# A helical minibinder on the ATP synthase epsilon chain

The binder covers a two-part surface on the ATP synthase epsilon chain of Candidatus Portiera aleyrodidarum. One part is a face of β-strands and adjoining loops, where aliphatic side chains lie among polar ones. The other is a helical stretch toward the C-terminus.

Target sequence: MNSIQCDIMSIDCLIFSKKIKQITAIGTEGELGVLSGHTPFITQLNSGPLIITHINNKKEIFYLDGGLIEVESNMISCLSYSIIKANEINEYELTKNINEAKVLIKEKSSTINYTRAIADISLAHSRLRTLKQFKTTLTNNA

Starting binder, 88 residues: MSEEKKKIIVQYLTVEHNFEPLADGWGILSPDVDDEEKKEEVQEIIDEMKELFEEFLDELDAGASDEKLQRYVNALKDDFYELVRKVS

Modelled complex:
Amino acid sequence: MNSIQCDIMSIDCLIFSKKIKQITAIGTEGELGVLSGHTPFITQLNSGPLIITHINNKKEIFYLDGGLIEVESNMISCLSYSIIKANEINEYELTKNINEAKVLIKEKSSTINYTRAIADISLAHSRLRTLKQFKTTLTNNA
Amino acid sequence: MSEEKKKIIVQYLTVEHNFEPLADGWGILSPDVDDEEKKEEVQEIIDEMKELFEEFLDELDAGASDEKLQRYVNALKDDFYELVRKVS
């Protein structure tokens, strides 16, 4: 069986623990993929999609708010500051957050407020891109 | 991964999560800052933190002890607090 154990954890709890076919994520050097037999490594993950390919070839998409992946002895361990399933991304809330962040940018009252607003916009766009990828996956799998 | 290593990595990820937008925002705002000494001080902290993040990952990959990894995280936390204070 070409499978690898995958544990995905947020800072608070275990999100996912299952044997899978493949994981795909965005590493600091670009997109990376891990299957059974992959050489050991550890690296940081950029914020963005994490895609699980299950044994039955169905895909499950998560959004990670940064993280770290370790591959060792046919096991994947992924920790992230925050992780949610792509189908739980609320597009309306993200659009609202972007608009609120734009107001803070216009204020320019402090570096902290500006950096929070920039981060909020960047995070919202990244989550929207992940949601679009999830919707495309559903359409193509039909 | 041991529970102690997870605790250390969680601290690392928390600092990194809060650092990244602050550093990016500073890069955008710093051309408008008139105080050149402050600019140099802030940039030195940012550069040191970037180096410490990389060193932590290298040491983690190399199998460093939990105590050594915690020292890197403690240094990152101290630098982050100083960074926030200077840009506030």

All structures and effects on binding described here are computed, not measured.

In the starting model, binder helix 1 spans both parts, with its earlier turns on the strands and loops and its later turns on the target helix. Helix 2 lies against target I42, Q44 and L68, and the end of helix 3 reaches target I112. Each mutant is made from, and compared with, the best design so far, which I call the baseline.

## Helix 2 and the strand face

L57A is disfavored by the calculation. In the baseline, this helix 2 leucine rests against target Q44. With alanine there, the binder cannot be placed reliably on the target, so there are no new contacts to inspect. A lone methyl group probably leaves a gap, either at the interface or between the binder's own helices.

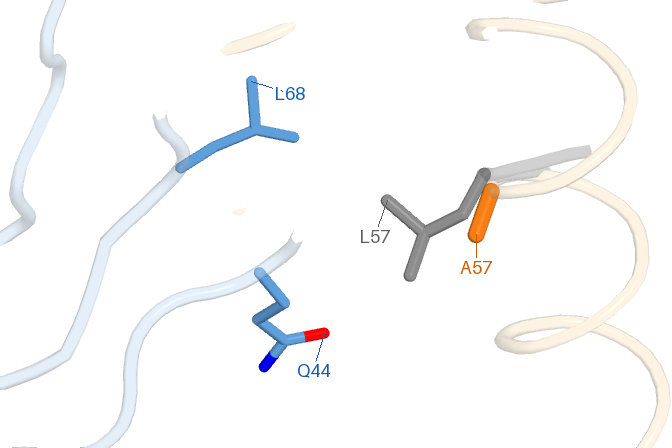
L57A, overlaid on the baseline pose, with the old side chain in gray, the new one in orange, and target Q44 and L68 in blue. Each close-up shows one of several predicted models, with close polar atoms joined by dashes; the description keeps to bonds found in a majority of the models.

L60Y+V87S is expected to be a much weaker binder. Binder L60 normally sits against target I42 and L68, and binder V87 against target I112, but the mutant yields no trustworthy complex. Tyrosine may be too bulky for the first site, and serine gives up nonpolar surface at the second. Either could be responsible, and the starting design remains the baseline.

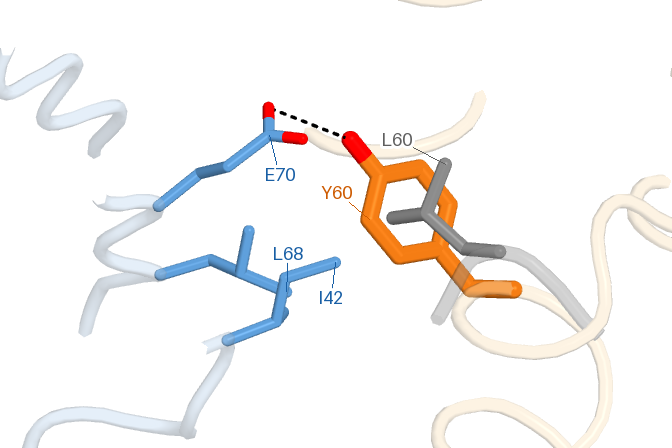
L60Y with target I42, L68 and E70.

The calculation strongly favors D24I+D61R. On helix 2, D61 simply leans on target I42, whereas R61 donates a hydrogen bond to that residue's backbone. Arginine has the reach and the donor groups for this, which aspartate lacks. On helix 1, D24 has no consistent partner, and I24 only grazes target I118. The new hydrogen bond is an attractive explanation, but neither substitution is tested alone, so the credit stays with the pair. Both enter the baseline.

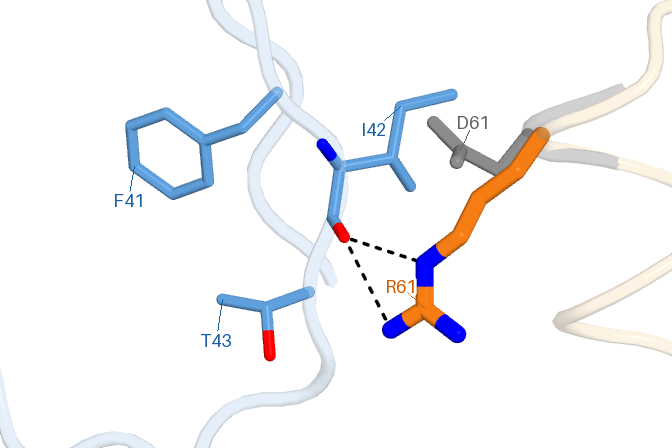
D61R beside target F41, I42 and T43.

## Along helix 1 and its neighbors

I28L leaves predicted affinity essentially unchanged. Binder I28 lies against Y114 and I118 of the target helix, while leucine keeps only the I118 contact. This suggests that the site is not very particular about how the side chain branches. The baseline keeps isoleucine.

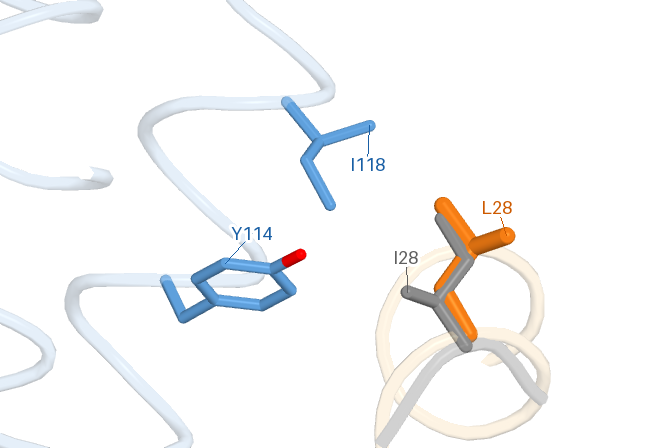
I28L next to target Y114 and I118.

V10N+R61F is expected to reduce affinity. Binder N10 still touches target I11, as valine does, but brings a polar amide to a nonpolar partner. Binder F61 spreads over target I42, T43 and L68 and cannot make arginine's backbone hydrogen bond. Elsewhere, binder Y12 loses its hydrogen bond to target Q44, while binder H17 gains one to target D65 and binder I24 settles against target I118. The added contacts apparently do not make up for what is lost, and neither substitution is kept.

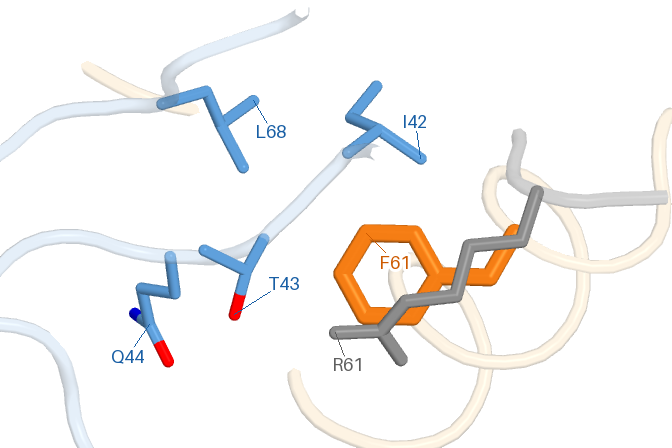
R61F with target I42, T43, Q44 and L68.

Y12W+H17R is neither favored nor disfavored. Binder W12 replaces tyrosine's hydrogen bond to target Q44 with packing against Q44 and L68. Binder H17 lies against target D65 and Y81, and arginine keeps the Y81 contact while forming a salt bridge with D65. Meanwhile, binder L13 loses touch with target L79 and S80. Gains and losses may cancel, and the baseline stays as it is.

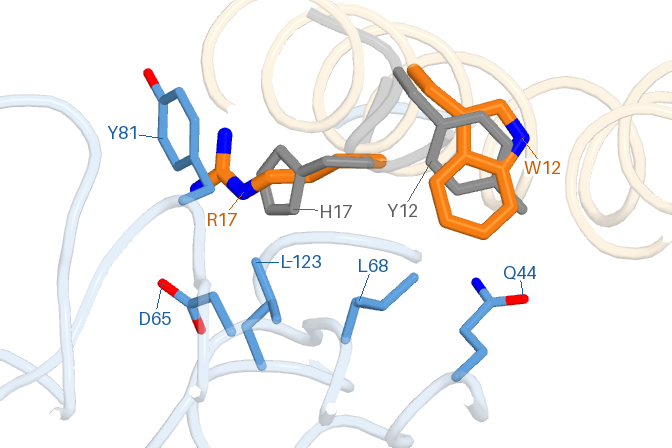
Y12W+H17R among target Q44, D65, L68, Y81 and L123.

I28Y+V87T is expected to bind about as well as the baseline. Like leucine before it, Y28 keeps target I118 and lets go of Y114. In this baseline, binder V87 contacts target T111 and I112 and makes a backbone hydrogen bond to T111, whereas T87 has no persistent contact. These interactions with the target helix therefore seem to contribute little. The pair is not carried forward.

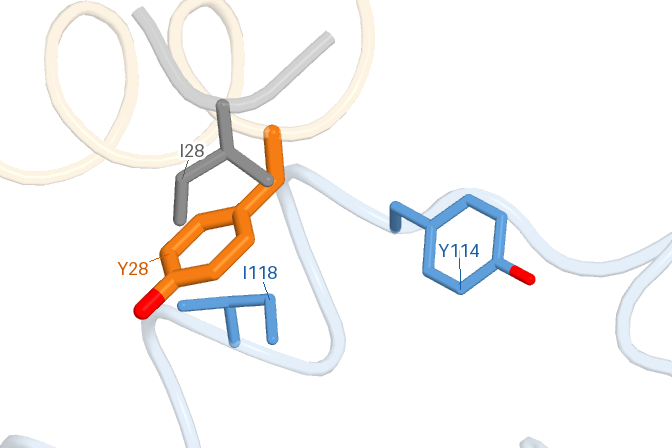
I28Y alongside target Y114 and I118.

Y12K is strongly disfavored by the calculation. It removes the tyrosine that hydrogen-bonds to target Q44, and no dependable binding arrangement emerges. Lysine can donate hydrogen bonds too, but it is flexible, charged and has no ring. Since tryptophan is tolerated here in Y12W+H17R without the bond to Q44, aromatic bulk may matter more than the hydrogen bond itself. Tyrosine stays.

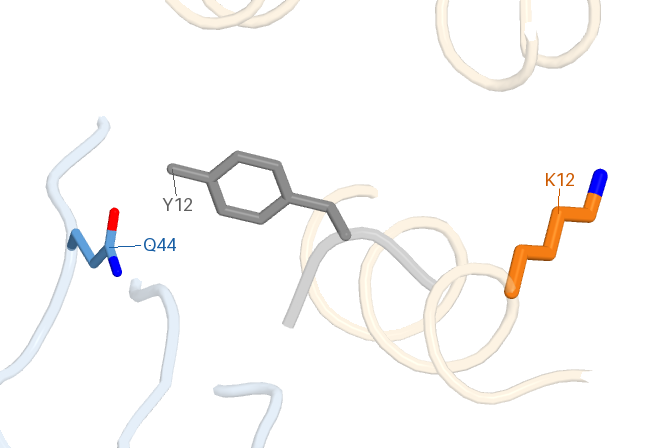
Y12K, superimposed on the baseline pose, near target Q44.

V10Y+L22A makes no appreciable difference to the prediction. Despite its size, binder Y10 lies against just target I11, as valine does. Binder L22 rests on target T115, which alanine hardly reaches. Both substitutions could be neutral, or a gain from one could mask a loss from the other. Neither is retained.

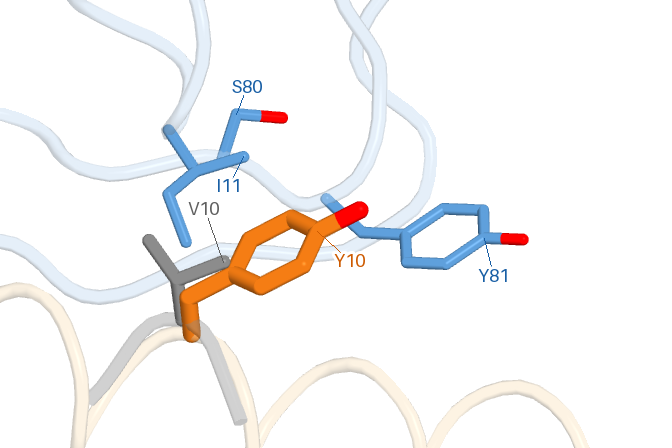
V10Y with target I11, S80 and Y81.

G25T also comes out level with the baseline. Binder G25 only brushes target T115, while threonine contacts Y114 and T115 and hydrogen-bonds to the latter. Binder P21 also picks up T115, and binder H17 gains a hydrogen bond to target D65. The contacts do not explain why this fuller interface brings no predicted benefit, and glycine remains.

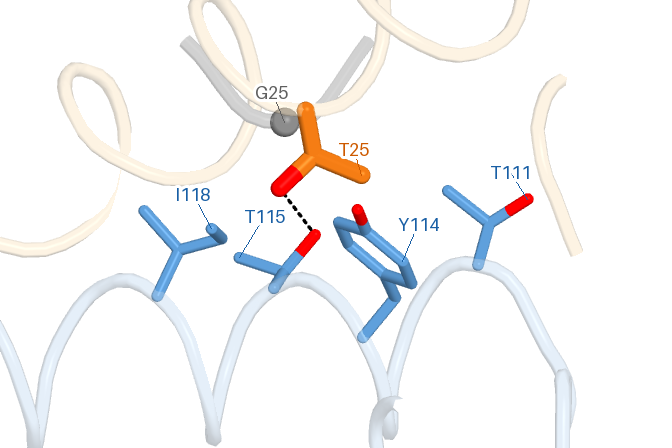
G25T facing target T111, Y114, T115 and I118.

## The patch around target I11 and L79

V10F is expected to enhance affinity. Where valine reaches only target I11, phenylalanine extends across M9, S10, I11 and L79. A broad nonpolar ring plausibly covers this largely hydrophobic patch better than a short branched side chain does. Size alone is not enough to secure those contacts, since tyrosine misses them in V10Y+L22A, perhaps because of its hydroxyl or the accompanying substitution. V10F is tested alone, so the gain is its own, and it joins D24I+D61R in the baseline.

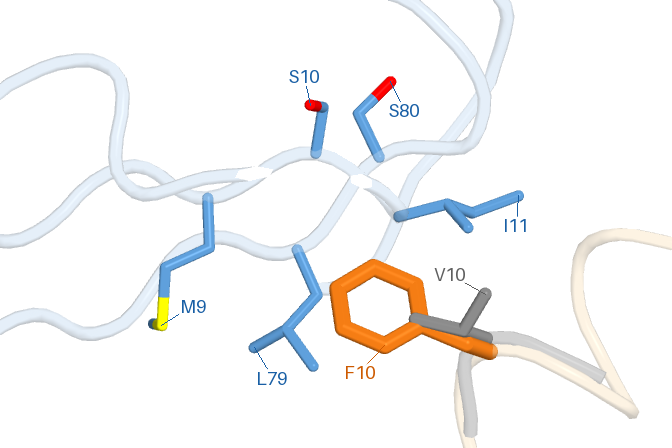
V10F with target M9, S10, I11, L79 and S80.

One helical turn along, L13F is expected to give a weaker binder. Leucine fits against target G67, L79 and S80, and phenylalanine keeps these and adds Y81. However, binder Y12 loses both its hydrogen bond and its packing with target Q44, and binder R61 loses its bond to the target I42 backbone. My reading is that the ring props the binder away from the strands, at the expense of contacts elsewhere. Leucine is retained.

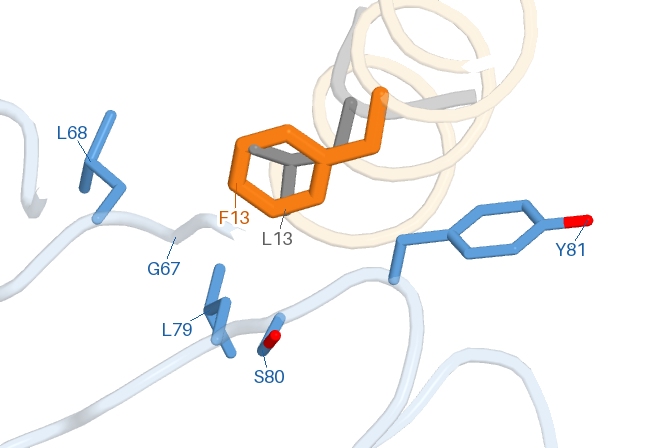
L13F against target G67, L68, L79, S80 and Y81.

## The rim of the interface

The calculation is indifferent to E20K. Binder E20 has no stable contact with the target, and lysine only skims target N46. Binder R61 also stops packing against target I42, though its hydrogen bond is not lost. A charge reversal with so little effect suggests a mostly solvent-exposed position, and it is not adopted.

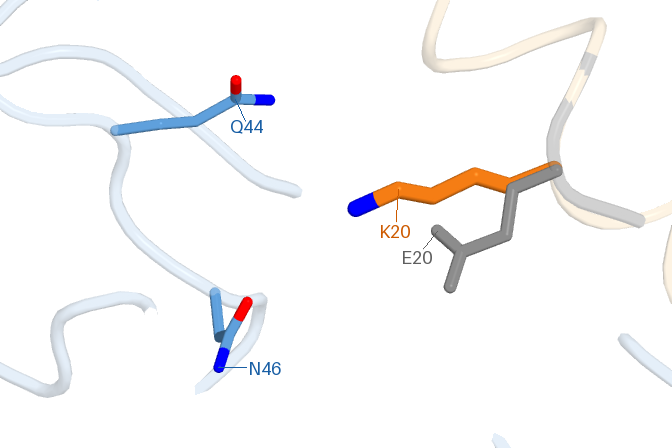
E20K near target Q44 and N46.

With E16K, predicted affinity again stays about the same. Glutamate scarcely meets target Q44, whereas lysine lies against it, and binder R61 once more gives up its packing on target I42. Contact between flexible polar side chains may be worth little here. The baseline keeps glutamate.

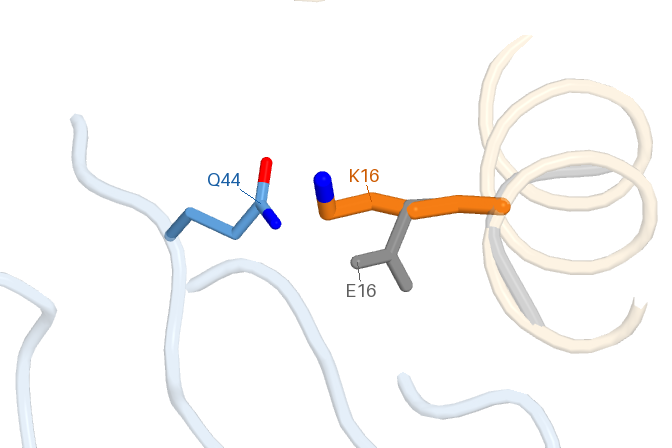
E16K beside target Q44.

S88D, at the binder's C-terminus, is neutral in the calculation. Serine makes glancing contact with target I112, and aspartate is just as loosely associated with S110, T111 and I112. Binder V87 gains a backbone hydrogen bond to target T111, while binder I28 and R61 lose their packing on target I118 and I42, respectively. A chain end probably has room to accommodate either residue. Serine stays.

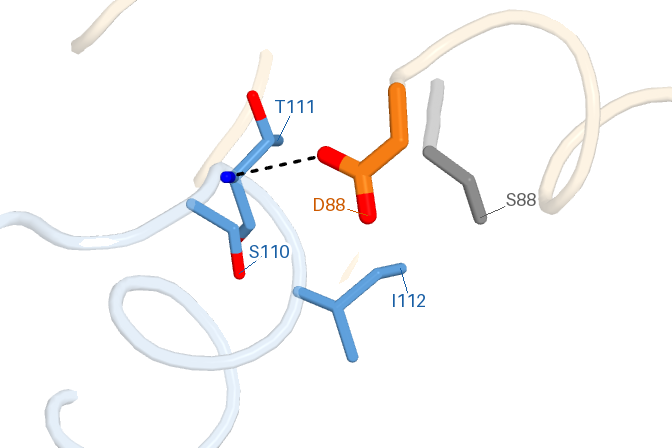
S88D with target S110, T111 and I112.

## Across the strands, from target I11 to Q44

F10I+L57K is expected to reduce affinity sharply. Binder I10 keeps target I11 but gives up the ring's contacts with M9, S10 and L79. Binder L57 only lightly touches target Q44 and L68 in this baseline, while K57 lies against Q44 and hydrogen-bonds to it. At the same time, binder Y12 loses its packing on Q44, and binder R61 its hydrogen bond to the target I42 backbone. The results for V10F and L57A suggest that both positions could contribute, though their shares cannot be separated. The mutant is set aside.

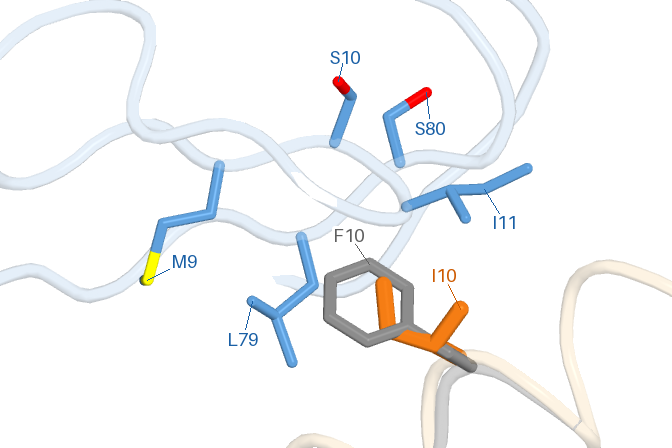
F10I among target M9, S10, I11, L79 and S80.

## The interface as a whole

The best design of the series is V10F+D24I+D61R. It is expected to be a much stronger binder than the starting design, and its interface is modelled with confidence.

Its sequence: MSEEKKKIIFQYLTVEHNFEPLAIGWGILSPDVDDEEKKEEVQEIIDEMKELFEEFLDELRAGASDEKLQRYVNALKDDFYELVRKVS

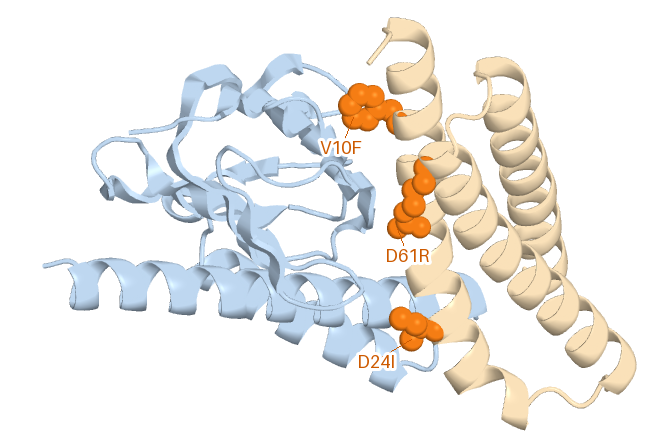
The whole complex, with the target in pale blue, the binder in pale orange and the side chains of V10F+D24I+D61R as orange spheres.

The predictions favor a binder that fits closely on the strands and their loops. On helix 1, that means phenylalanine at position 10 to cover target M9, I11 and L79, an aromatic residue at 12 beside target Q44, and leucine at 13 over target G67. On helix 2, they favor leucine at 57 and, judging from paired substitutions only, leucine at 60 against target I42 and L68 and arginine at 61 bonding to the I42 backbone. The arginine's benefit is seen together with isoleucine at 24.

Binder positions 16, 20 and 88 on the rim, and 22, 25, 28 and 87 facing the target helix, accept at least some change with little predicted effect. The calculation argues against lysine at 12, a ring at 13 and alanine at 57. More generally, it disfavors mutants that add local contacts while disturbing both the hold of binder Y12 on target Q44 and the hydrogen bond from binder position 61 to target I42.